User: A glutamine on a beta strand, with acidic residues nearby, marks the site this nanobody is meant to recognize on a DUF1795 domain-containing protein from Acinetobacter.

Target: MKKYELEISYPHQEEDEAEQLGSLSAEEILSTFKSINWQQLRILQLQMQAAITTFTVTDSDTEQSIQITLNELAPSGQLEFRLESDIEVEAQHKILGLFSLKNKDYVSFRSLTMSQVQQYLMTFLNEDLDSLKTQYQSGHSVSPISAASKA

Starting nanobody: EVQLVESGGGLVQPGGSLRLSCAASGFTISSYSMSWVRQAPGKGLEWIGRISRSGTTDYNPSLKSLVTISRDNSKNTLYLQMNSLRAEDTATYYCARDLQGGSKVYLGALDYWGQGTTVTVSS

A model of the two together, with the target as the first chain:
């Protein structure tokens, strides 16, 4: 019943050549993510230098989206994912609000393993944005902008 | 050691033009997507546009007719050309290094930002 729009861009493609896979269920989105040979894509990204793989899921009802990519600069050479989104959160600057450079922040995660990125994808597909926001704010609030006493 | 330094801001009359520069150091500008973002006084951040690693540009549809992004790889410098400026274009303008690609813009993917340059359009 619930539908999502899926867009995939591969290393040999420009951003305007991305594949639109259309309206898919949560199960189809997750199955598609698992079917991708991410190891092969990481190798292609390293060989092509200016290439990037994107896996973008948009909630058809809210139009909010997440995008999963590989970090081609990962130090270990192992699979490392980034997840970016347009899911707004209140940044720590709300307490200090008058002097902050930003009024809003967005859910994002970096240095994710395959298992972690799948878990976050599932959380989005279960429509549990509050859990995503909480995990970002509590687990990744140490970004330079939102670090505790100094930022 | 990554630094981005914007310059070229100032006072301009309505209908005028201005070119902003963003000098990058600590990395090769053509190895990343690069974005311009602005913030008007009292408003949130507004993405202006991006130039991809390959040089393809993509713009916020509401600003597309007013701006042009380019870069000079030999000077490691990004540019924002703005034309037909209006009072509502008064803002602080930032350049930022963009870790993402694809058709959708994510402000959270901007990992290094300049300090900004202020443009004031007097009316």

How do they meet?

Advisor: That glutamine is target Q67, with both chains numbered sequentially rather than by an antibody scheme. The binder's CDR3 lies across it and target S65 and E84, while CDR2 reaches target E14 and A50. All structures and binding effects here are computed, not measured.

User: Binder G102, in CDR3, only grazes target E15 and Q67. What's the predicted effect of G102Y on binding?

Advisor: Negative, strongly so. The variant has no reliable pose, so its contacts are unknown. The loop may need glycine's small size or backbone freedom here.

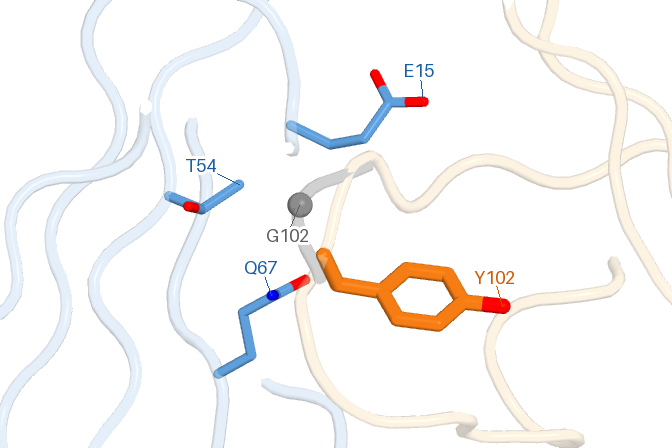
G102Y is laid onto the earlier pose near target E15, T54 and Q67, with the old side chain gray, the new one orange and target residues blue. Throughout, dashed lines are the polar contacts of just the one model drawn; the text goes by what most predictions agree on, which may be fewer bonds.

User: Binder A109, in CDR3, rests against target E84. Is A109S predicted to be a poorer binder than the working design?

Advisor: Yes, a poorer one. Serine hardly reaches E84, and packing is lost between binder L45 and target K102, and between binder Q100 and target E84. A plain methyl probably fits better than a hydroxyl needing a partner.

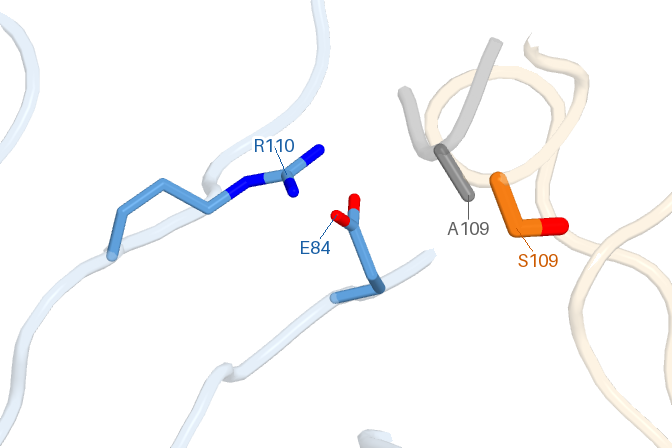
A109S is shown with target E84 and R110.

User: In CDR3, K104 packs against and hydrogen-bonds to target S65 and forms a salt bridge with target D86, while the G108 backbone bonds to target R110. Before I order K104Y+G108E, does it hurt binding?

Advisor: Yes, predicted binding suffers badly, and no dependable pose emerges. Losing a positive charge and adding a negative one may suit this acidic patch poorly, but the pair doesn't separate the two effects.

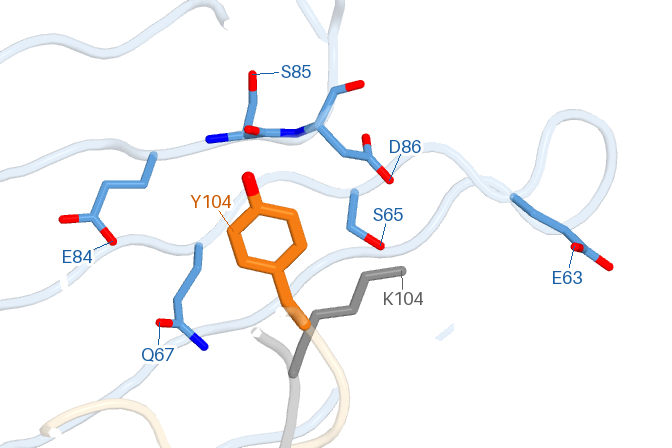
K104Y is shown with target S65, E84 and D86.

User: Binder L107, in CDR3, leans on the target's Y106. What's the effect of L107I?

Advisor: Negative, in the prediction. With the pose uncertain, I can only infer that branching closer to the backbone fits less well against the target's ring.

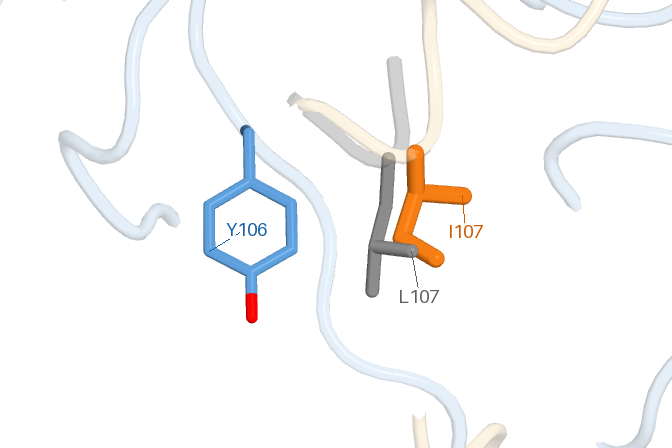
L107I is shown beside target Y106.

User: Binder Y32, in CDR1, has no consistent target contact, and R53, in CDR2, packs against target A50. Is Y32K+R53L a poorer binder?

Advisor: Yes, it is predicted to be poorer. It cannot be placed with confidence, so contacts don't explain the loss, and either substitution could be responsible.

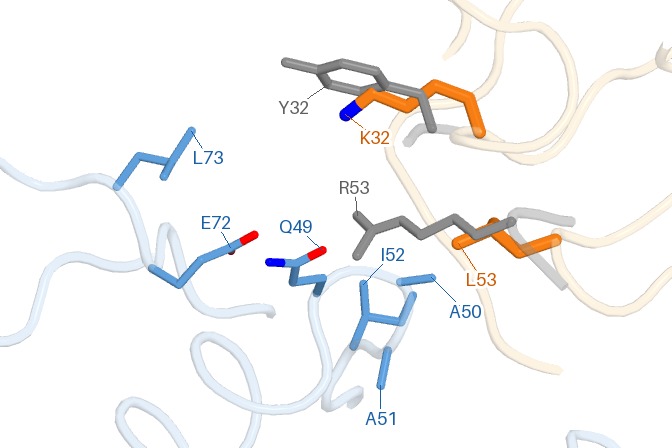
Y32K+R53L is shown with target Q49, A50, I52 and E72.

User: The binder's own Y106, in CDR3, hydrogen-bonds to target S65 and lies against Q67, E84 and S85. Before Y106F goes on the order sheet, does it hurt?

Advisor: No, it actually helps predicted binding, and it enters the working design. Phenylalanine packs against target S65, I66, Q67, S85 and D86, although binder Q100 loses its hydrogen bond to target T69. Without the hydroxyl, the ring probably settles better onto the strands.

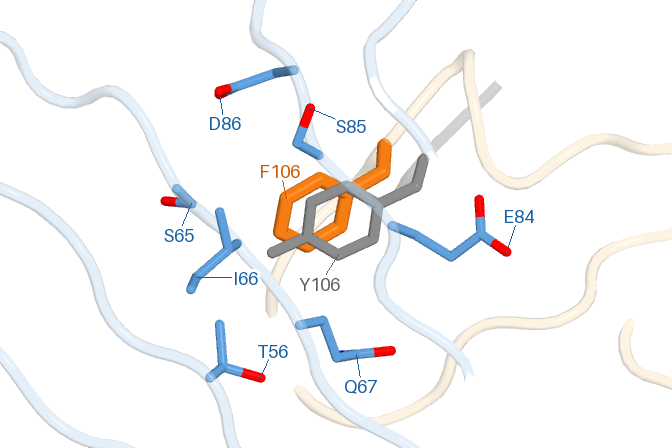
Y106F is shown with target S65, I66, Q67, S85 and D86.

User: Binder K104 now rests on target T56, and binder G108 skims target E84, S85, Y106 and R110. What does K104R+G108Y do to predicted binding?

Advisor: Negative. Arginine hydrogen-bonds to target S65 and pairs with D86, and the new tyrosine meets target Y106. However, the pose shifts, and binder G101 loses its backbone bond to target Q67. That rearrangement may cost more than the new contacts return, though neither substitution can be singled out.

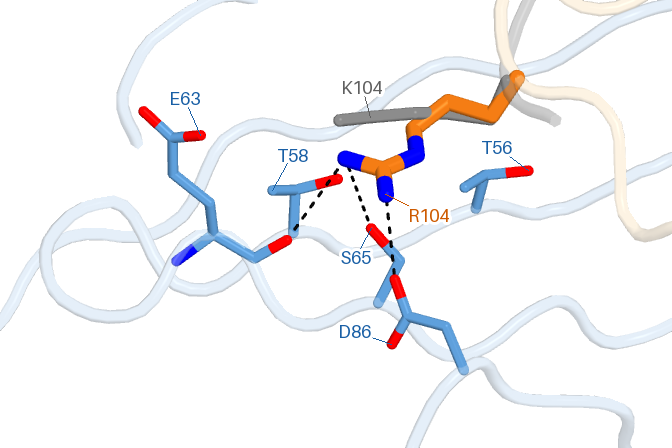
K104R is shown with target T56, S65 and D86.

User: Binder A109 still sits against target E84. Is A109W a poorer binder than the working design?

Advisor: Yes, poorer as modelled, with no trustworthy pose. Taken with serine, this suggests a snug spot that prefers something both small and nonpolar.

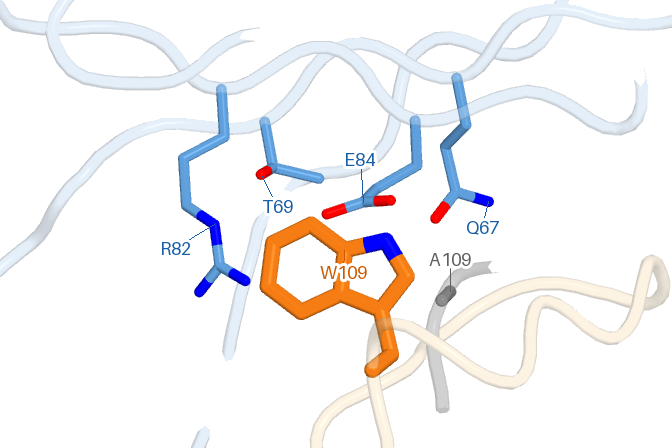
A109W is shown with target Q67, T69, R82 and E84.

User: Binder L99, in CDR3, packs against target R110. Before I order L99S, is it expected to hurt binding?

Advisor: No, it's essentially neutral, and leucine stays. Serine only brushes target I52 and R82. The pose shifts, and binder R53 trades its packing with target A50 for a hydrogen bond to the target's Q13 backbone, which may compensate.

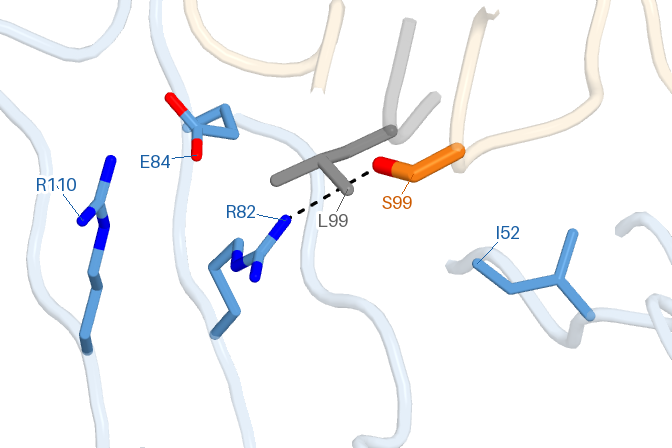
L99S is shown with target I52, R82 and R110.

User: Binder G108 has only those light contacts around target E84 and R110. What's the effect of G108E alone?

Advisor: Neutral, by prediction, so glycine stays. In a shifted pose, glutamate packs against target E84 and S108 and forms a salt bridge with target K102, but also sits near target D105. Attraction and repulsion may cancel. This points toward K104Y in the earlier pair, although that variant lacks Y106F.

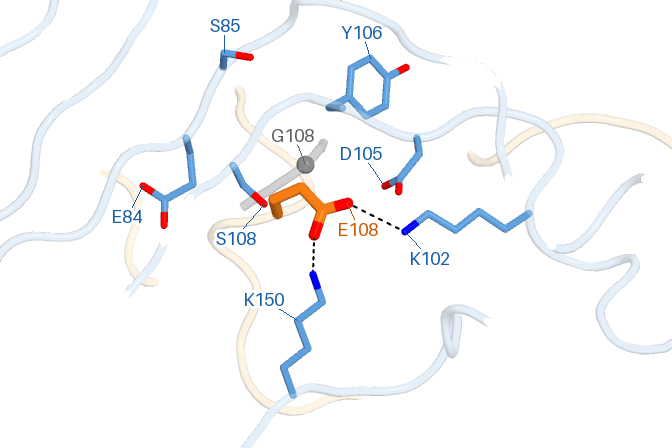
G108E is shown with target E84, K102, D105 and S108.

User: Binder F106 covers target S65, I66, Q67, S85 and D86. Is F106N a poorer binder?

Advisor: Yes, a far poorer one in the predictions, without a credible pose. A small polar amide presumably cannot replace the broad face of an aromatic ring.

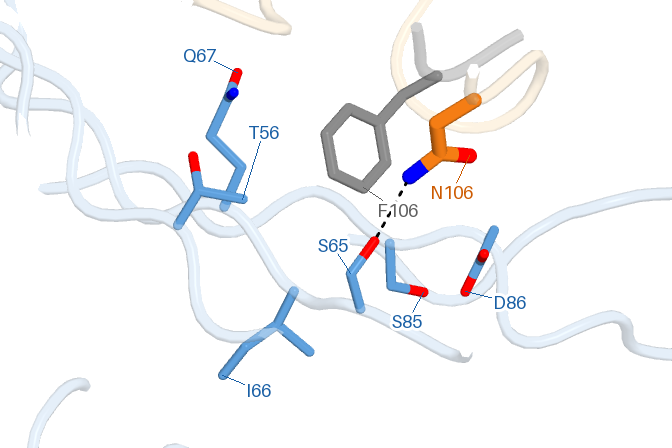
F106N is shown with target S65, Q67, S85 and D86.

User: Binder Q100, in CDR3, lies against target Q67. Before I put Q100S on the order sheet, does it hurt?

Advisor: No, it greatly improves predicted binding and joins Y106F in the working design. Serine makes only glancing contact with target I52 and Q67, while binder S54 gains a hydrogen bond to target E14. Serine's own contacts don't explain the gain. Perhaps a shorter side chain lets the neighboring loops seat better.

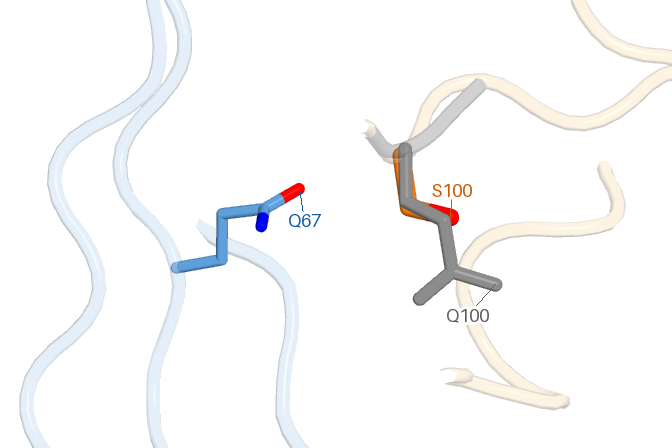
Q100S is shown beside target Q67.

User: Binder S103, in CDR3, hydrogen-bonds to target E7 through both backbone and side chain. What's the predicted effect of S103G?

Advisor: Negative. Glycine scarcely contacts E7, and the pose moves. Binder K104 gains a salt bridge with target D86, but CDR2 loses its packing with target A50 and its bond to E14. Another glycine after binder G101 and G102 may leave the loop too flexible.

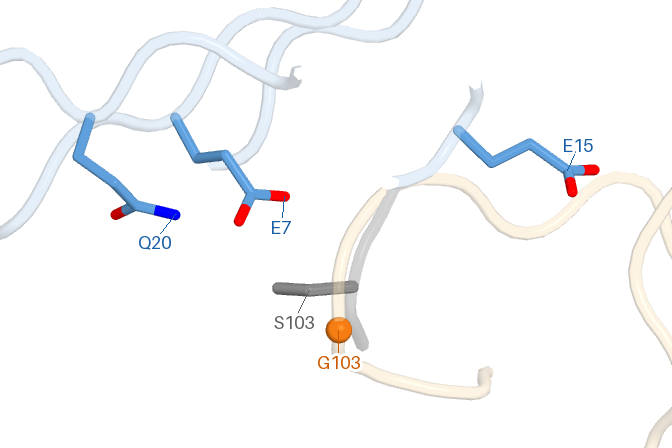
S103G is shown with target E7, E15 and Q20.

User: Binder S52, in CDR2, lightly touches target E14 and E15, and binder S103 has those bonds to E7. Is S52H+S103N a poorer binder?

Advisor: No, it is predicted to be better, and both substitutions are carried forward. Histidine packs against target E15, while asparagine only grazes target E7, E15 and D16. As the pose shifts, binder S54 bonds to target E15, L99 meets target R110, and F106 trades target T56 for E84. The E7 bonds seem dispensable in this setting, but neither substitution can take the credit alone.

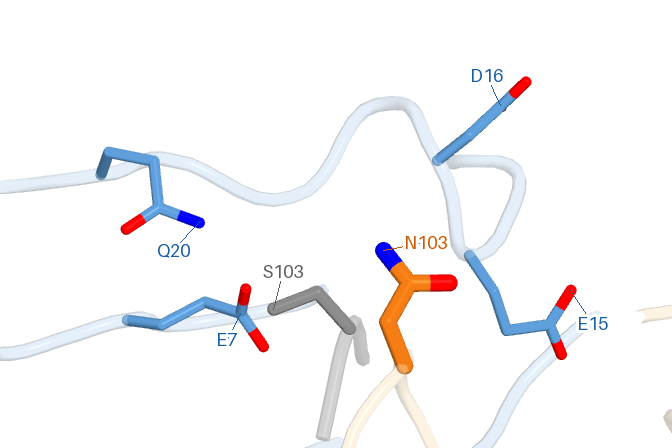
S103N is shown with target E7, E15 and D16.

User: Binder G102 now sits just within reach of target E7, E15 and T54. Before I order G102R, does it hurt?

Advisor: Yes, predicted binding suffers severely. The arginine bonds through its backbone to target E7 and packs against E15, D16 and A18. But the pose shifts: binder R53 leaves target I52 and E72 for E15, and binder T56 loses its bond to target E14. As with tyrosine, bulk here seems disruptive, even with a charge that complements the surroundings.

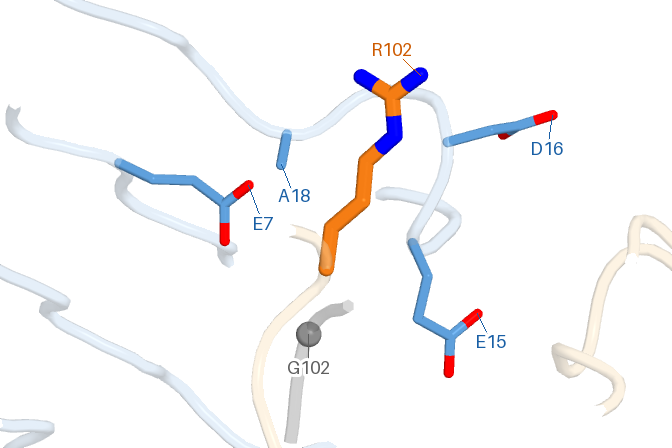
G102R is shown with target E7, E15, D16 and A18.

User: Which design comes out best overall?

Advisor: The one carrying S52H+Q100S+S103N+Y106F. It is predicted to bind far better than the start, with a confidently modelled interface.

Its sequence: EVQLVESGGGLVQPGGSLRLSCAASGFTISSYSMSWVRQAPGKGLEWIGRIHRSGTTDYNPSLKSLVTISRDNSKNTLYLQMNSLRAEDTATYYCARDLSGGNKVFLGALDYWGQGTTVTVSS

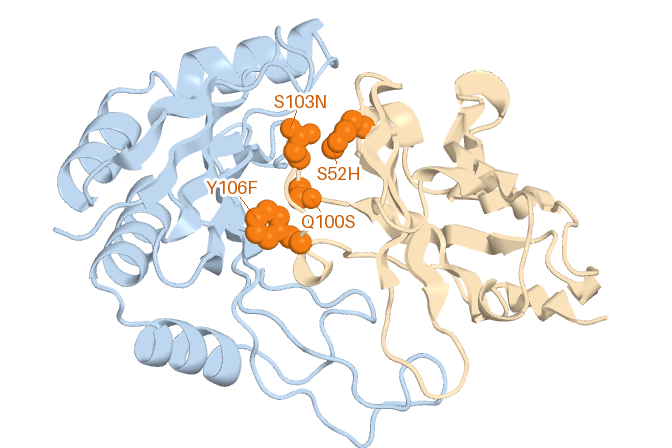
The whole final complex shows the target in pale blue and the binder in pale orange, with side chains that differ from the start as orange spheres.

User: So what does this target want from a binder?

Advisor: The predictions favor a CDR3 that fits closely against the strands. That means phenylalanine at binder 106 over target S65, Q67, E84 and S85, leucine at 107 against target Y106, and alanine at 109 against target E84. They also favor a small serine at binder 100 and glycine at 102, flanking the G101 backbone that bonds to target Q67. Lysine is the safer choice at binder 104, though its replacements appear only in pairs.

In the favored CDR2, polar and basic side chains meet acidic loops. Binder S54 and T56 bond to target E14, R53 pairs with target E72, and H52, supported only together with N103, rests on target E15.

Binder positions 99 and 108 look more tolerant. The predictions argue against bulk at 102 or 109, serine at 109, glycine at 103, isoleucine at 107 and losing the ring at 106.